# Side-chain replacements in a minibinder against an archaeal DUF424 protein

The surface covered by the binder consisted mainly of β-strands, together with adjoining loops and part of a helix, on a DUF424 domain-containing protein from Archaea. The binder was a helical protein of 73 residues. All structures and outcomes described here were computed, and none was measured in an experiment.

Target sequence: MILVKIHKSQDKEIISLCDKDLIGKTLQDGEIHLEVSESFYKGDEIKDEKELLDLLEKCPNINILGKESVEFAIKNNIIEKSNIIKIKGVPYAIKVAL

Starting binder sequence: RKYDKLLFLVKNLKKELKEFLKENGISVKELKKFDDESFSILDAAAYYLAKKNGYNEKAVFYALLRIVETYLQ

Predicted structure:
Amino acid sequence: MILVKIHKSQDKEIISLCDKDLIGKTLQDGEIHLEVSESFYKGDEIKDEKELLDLLEKCPNINILGKESVEFAIKNNIIEKSNIIKIKGVPYAIKVAL
Amino acid sequence: RKYDKLLFLVKNLKKELKEFLKENGISVKELKKFDDESFSILDAAAYYLAKKNGYNEKAVFYALLRIVETYLQ
């Protein structure tokens, strides 16, 4: 199950996609320290995939965490496979449009 | 490439963000709440560091967000 959370600050927009079962975990690997916090990652289930995809295509920063979330993003051409890293076996990617 | 630009900023701004937080008495734990105050702090840091280094403010904001979300503890 994929959770979607939208953040806005001034003229900046951020969307997180996260597998529900990862919420509350801490992922550590080398220099990486990623807390899967509710405030950043615990959003809503996908209700309207077309509306979501329109938002994702325009968003300058999308944090994508977990197998299901990353597979969804690749299927819909939001990210490239080369941008995926693994943190203790958990796939993670960021879309950036600067 | 856009992704390369983000990674460049992340690499070059990690130390400066840490210094900014120290100088302003801001804890990493506070920033990792990712609440409205946390984003306001990132906005202020991005404005300052972008102006100081001659970078684009939005680009710096997203780089600082990645530093906090993925690397800081």

In the starting model, the binder's fourth helix lay across the target from K12 and I14 to I32 and Y92. Its third helix met the region around target S9, its second lay beside H33 and S39, and its first reached V96 and L98. Each variant was made from, and compared with, the current lead, meaning the best design up to that point. All replacements refer to binder positions.

## 1. K32S/D43H

K32S/D43H was strongly disfavored by the calculation. In the binder's second helix, K32 had hydrogen-bonded to the backbone of target H33, whereas serine made a backbone hydrogen bond to target S39. In the third helix, histidine kept a hydrogen bond to target S9 but lost the salt bridge that D43 had formed with K12. Losing the lysine's reach or the aspartate's charge could each have contributed.

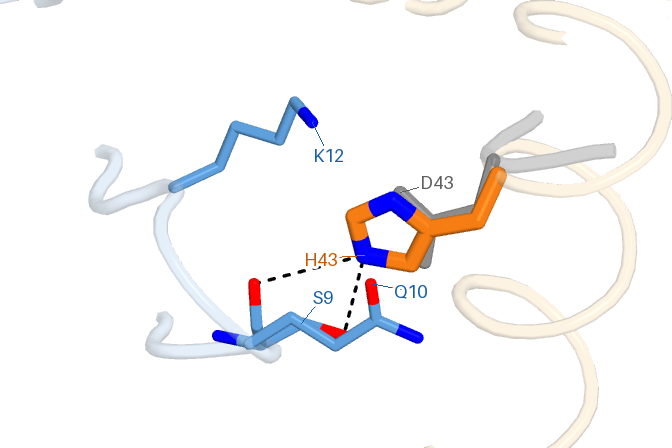
D43H is shown with target S9, Q10 and K12, with the old side chain in gray, the new one in orange and target residues in blue. Only one of the repeated predictions is pictured each time, with dashes for its possible hydrogen bonds; a bond that most other predictions lack is treated as absent in the text.

## 2. F39S/K58R

F39S/K58R was predicted to bind far more weakly. Binder F39, in the third helix, had rested against target H7, S9, I14 and F40, while serine only grazed S9. Arginine at position 58, in the fourth helix, retained the positive charge but not the salt bridge to target D11. Removing a large aromatic ring probably left a gap, although its cost could not be separated from that of K58R.

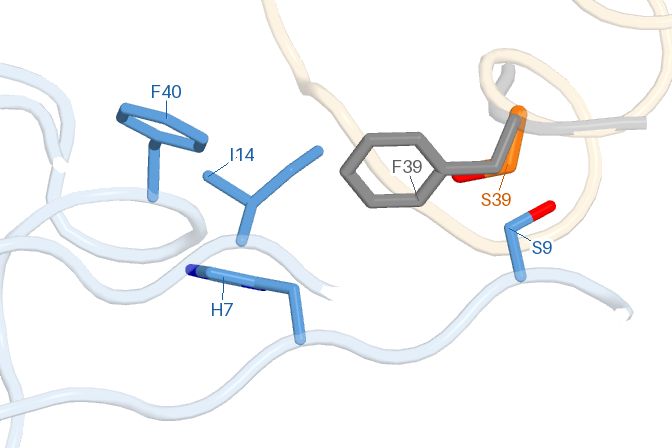
F39S is shown with target H7, S9, I14 and F40.

## 3. K32Q/E57Q

The calculation heavily disfavored K32Q/E57Q. Like serine, glutamine at position 32 exchanged the hydrogen bond to target H33 for a backbone bond to S39. At the start of the fourth helix, neutral Q57 lost the salt bridge that E57 had made with target K12, and binder D43 lost its hydrogen bond to target S9. Either missing charge may have mattered, and the starting design remained the current lead.

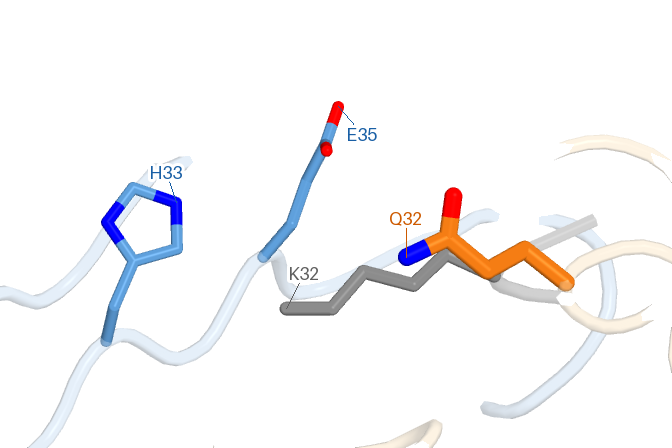
K32Q is shown with target H33 and E35.

## 4. K5R/T70L

K5R/T70L was predicted to improve binding. Near the end of the fourth helix, leucine gave up the threonine's hydrogen bond to target Y92 but packed against I32, L34 and Y92, preserving the backbone hydrogen bond with H33. In the first helix, arginine made only glancing contact with target L98, against which K5 had packed. A better fit of leucine to a hydrophobic patch was the likelier explanation, though neither replacement was tested alone. Both were carried forward in the current lead.

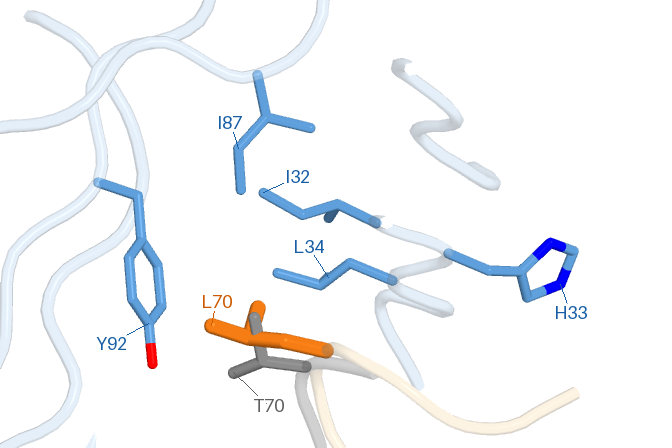
T70L is shown with target I32, H33, L34, I87 and Y92.

## 5. K33L

K33L was expected to be a much weaker binder. In the second helix, K33 had made backbone hydrogen bonds to target S37 and S39. Leucine lost these and packed against target F40, while binder F34 moved from F40 to H7 and K8, and binder K32 lost its hold on target H33 and E35. The hydrophobic side chain appeared to pull this segment into a less suitable position.

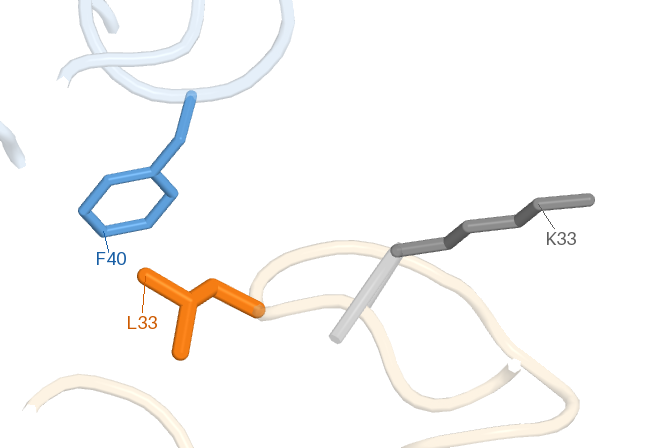
K33L is shown with target F40, with the old binder laid onto the new pose.

## 6. Y71V

A large loss of binding was predicted for Y71V. The tyrosine, at the end of the fourth helix, had packed against target I32, whereas valine only brushed E31 and H33. More distant packing, of binder L6 on target V96 and binder F39 on target I14, also disappeared. Valine was probably too short to cover I32, and its β-branched shape is also less suited to a helix.

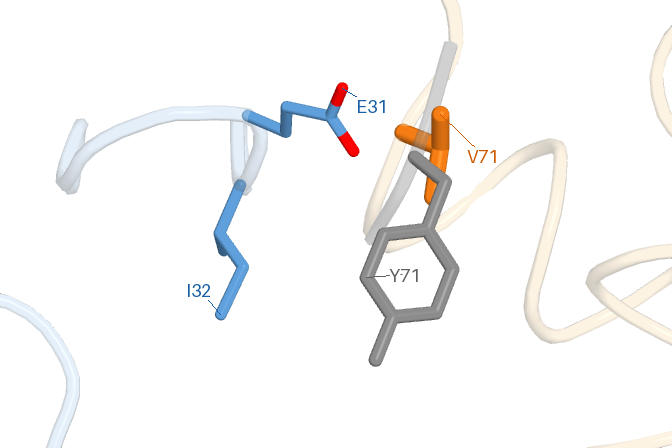
Y71V is shown with target E31 and I32.

## 7. K14A

K14A left predicted binding essentially unchanged. Neither lysine nor alanine at this first-helix position held a steady contact with the target, consistent with a peripheral site. The replacement was not kept.

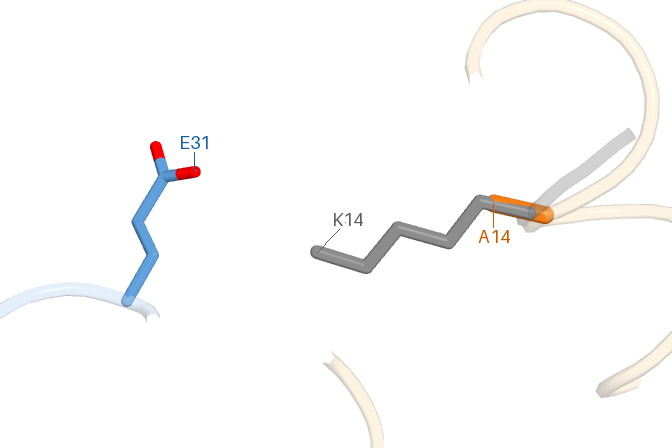
K14A is shown with target E31.

## 8. E69R/L70P

E69R/L70P was predicted to impair binding severely. In the fourth helix, E69 had hydrogen-bonded to target Y41, N63 and Y92, next to the hydrophobic patch occupied by binder L70. The variant could not be placed reliably on the target, so its contacts were unknown. Arginine replaced a hydrogen-bond acceptor with a larger donor of opposite charge, and proline tends to disrupt helices, so either might have been sufficient.

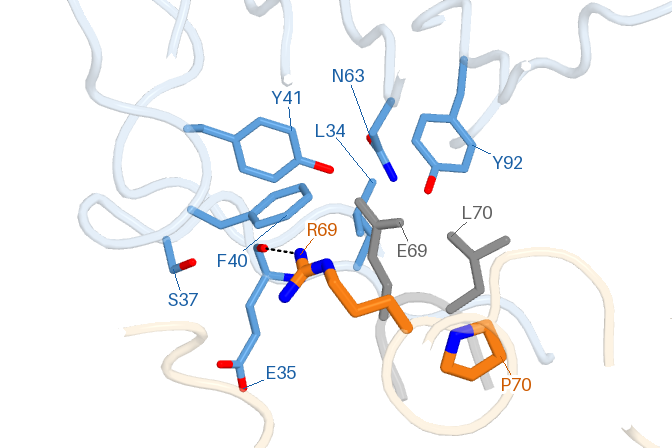
E69R/L70P is shown with target L34, E35, S37, F40, Y41, N63 and Y92.

## 9. K32N

K32N was disfavored by the calculation. Lysine had hydrogen-bonded to the backbone of target H33 and lain against E35, while asparagine made no lasting contact. Serine, glutamine and asparagine had now all failed to keep the H33 bond. This single replacement suggested that a long, positively charged side chain suited the site, perhaps helped by the nearby acidic E35.

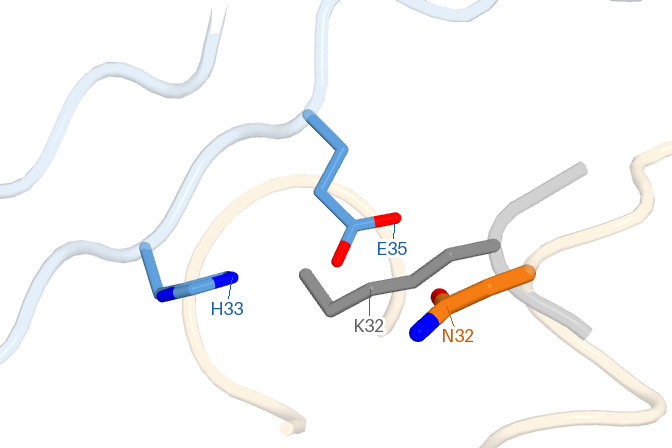
K32N is shown with target H33 and E35.

## 10. K2D

K2D was predicted to bind more tightly. At the start of the first helix, lysine had packed against target A97 and L98. Aspartate kept those contacts, added V96 and formed a hydrogen bond to the L98 backbone. Binder L6 also gained packing on target I94, and binder A59 on L98. The short hydrogen-bond acceptor probably secured the end of the target chain, and a negative charge also tends to stabilize the beginning of a helix. This variant became the current lead.

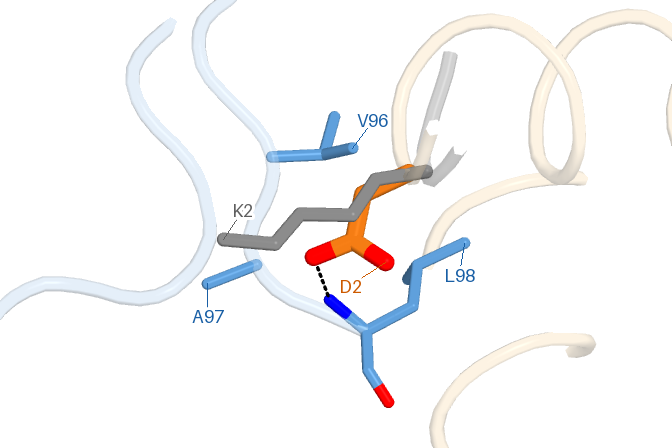
K2D is shown with target V96, A97 and L98.

## 11. K33R

The calculation showed no clear preference between K33R and the current lead. Arginine kept the backbone hydrogen bond to target S39, although the bond to S37 was lost. Set beside K33L, this suggested that a long, charged side chain was compatible with the placement of the second helix, even though the bonds involved the backbone. Lysine was retained.

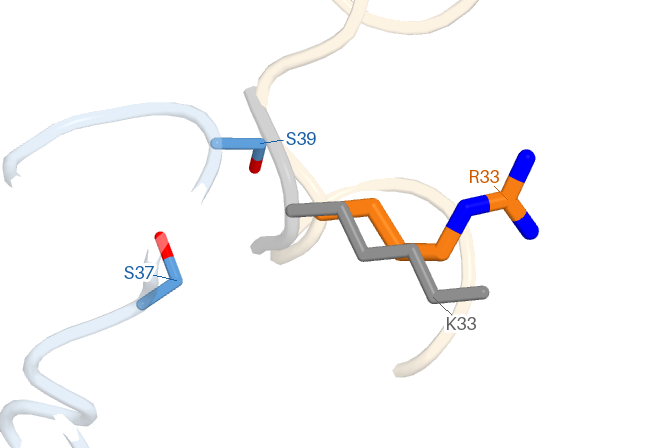
K33R is shown with target S37 and S39.

## 12. K14R

K14R was expected to bind about as tightly as the current lead. In this background, binder K14 formed a salt bridge with target E31, and arginine did the same. Given the earlier tolerance of alanine, the pairing probably contributed little. The replacement was not adopted.

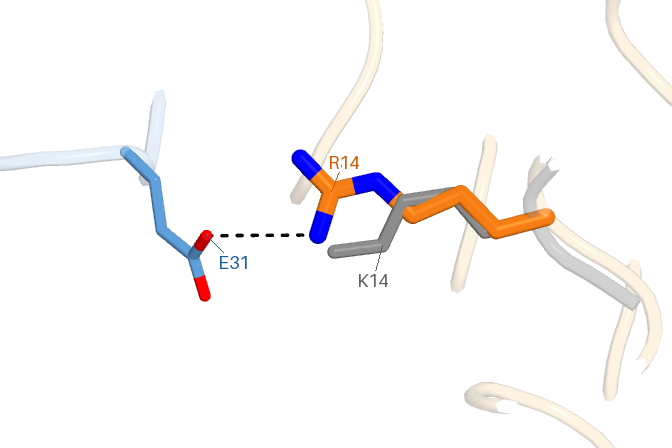
K14R is shown with target E31.

## 13. L6F/K33R

L6F/K33R had no appreciable effect on predicted binding. In the first helix, phenylalanine packed against target I94 and V96, as leucine had, while R33 again kept only the S39 backbone bond. Binder D2 lost contact with target V96, and binder Y3 with I94. Since K33R alone had been neutral, the larger ring appeared to be accommodated without benefit. Neither replacement was carried forward.

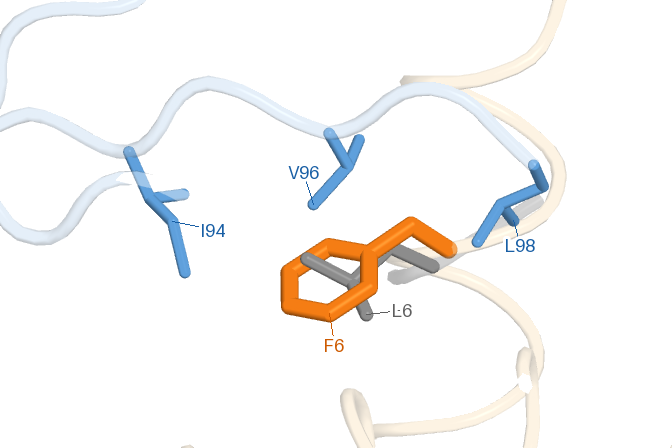
L6F is shown with target I94, V96 and L98.

## 14. R66H

R66H was neither favored nor disfavored. In the fourth helix, arginine had only skimmed target I85, Y92 and I94, whereas histidine packed against Y92 and I94. The contacts did not explain why closer packing brought no predicted gain, and R66 was kept.

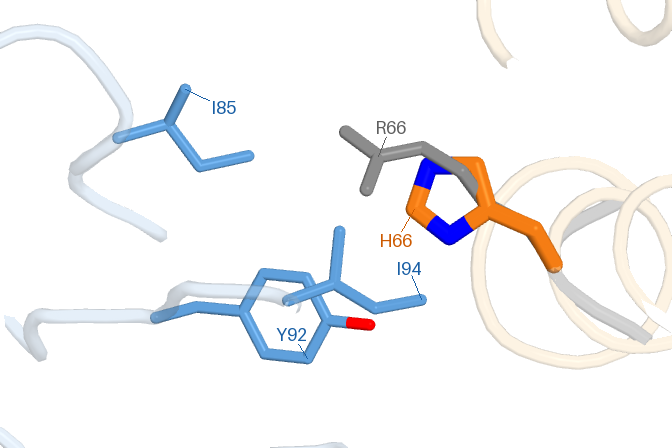
R66H is shown with target I85, Y92 and I94.

## 15. F61N/L70F

F61N/L70F was expected to be a far weaker binder. Both positions lay in the fourth helix, where F61 had packed against target K12 and I14, and L70 against I32, L34 and Y92. No dependable binding pose emerged for the variant. Asparagine may have removed needed hydrophobic surface, or phenylalanine may have crowded the site that leucine filled, but the effects could not be distinguished.

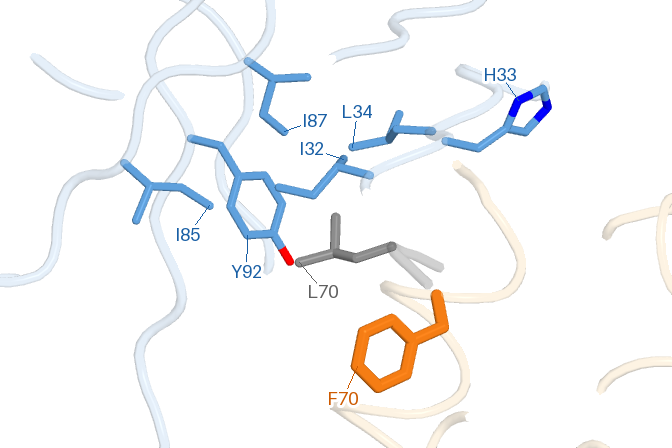
L70F is shown with target I32, H33, L34, I85, I87 and Y92, with the variant laid onto the earlier design's pose.

## 16. L7K

Predicted binding was about the same with L7K. Neither side chain at this first-helix position was in steady contact with the target, which probably explained why a charged residue could replace a hydrophobic one. Leucine was retained.

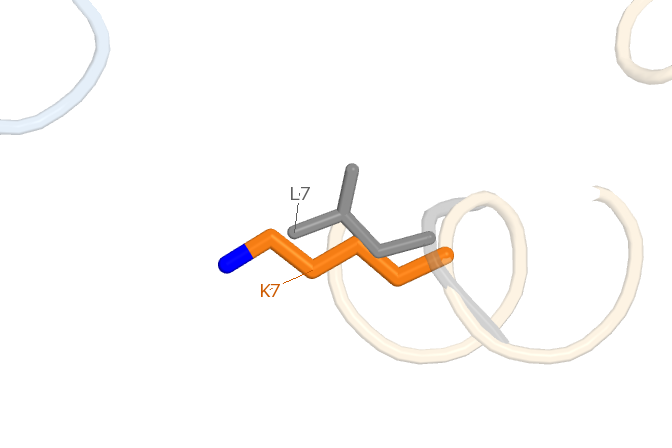
L7K is shown, with no target residue close enough to be drawn.

## The resulting design

The best design was variant 10, which carried K2D/K5R/T70L. It was strongly favored over the starting design by the calculation, and its interface was predicted with confidence.

Final binder sequence: RDYDRLLFLVKNLKKELKEFLKENGISVKELKKFDDESFSILDAAAYYLAKKNGYNEKAVFYALLRIVELYLQ

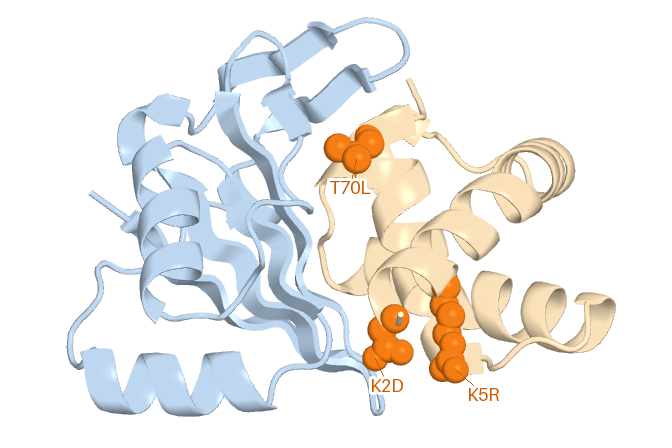
The whole final complex is shown, with the target in pale blue, the binder in pale orange and the side chains that differ from the start as orange spheres.

## What the predictions favored

The predictions favored hydrophobic side chains fitted to the target's strands: leucine at binder position 70 against target I32, L34 and Y92, tyrosine at 71 against I32, and phenylalanines at 39 and 61 around I14. Binder Y62 and L65 also packed near target I14 but were never varied.

Around this packing, the favored design placed polar groups against specific partners. Binder D2 bonded to the backbone of target L98, binder K32 reached the H33 backbone, binder E69 accepted hydrogen bonds from Y41, N63 and Y92, and binder D43 and E57 paired with K12. Binder K58 lay beside target D11, and position 33 accepted lysine or arginine. Single replacements supported the choices at positions 2, 32, 33 and 71, whereas the evidence for 39, 43, 57, 58, 61, 69 and 70 came from paired replacements and was less certain. Positions 6, 7, 14 and 66 tolerated the alternatives tried.

The calculations argued against a short neutral residue at binder position 32, leucine at 33 and valine at 71. More tentatively, they argued against shrinking the aromatic residues at 39 and 61, removing the acidic groups at 43, 57 and 69, or placing proline or a bulky ring at 70.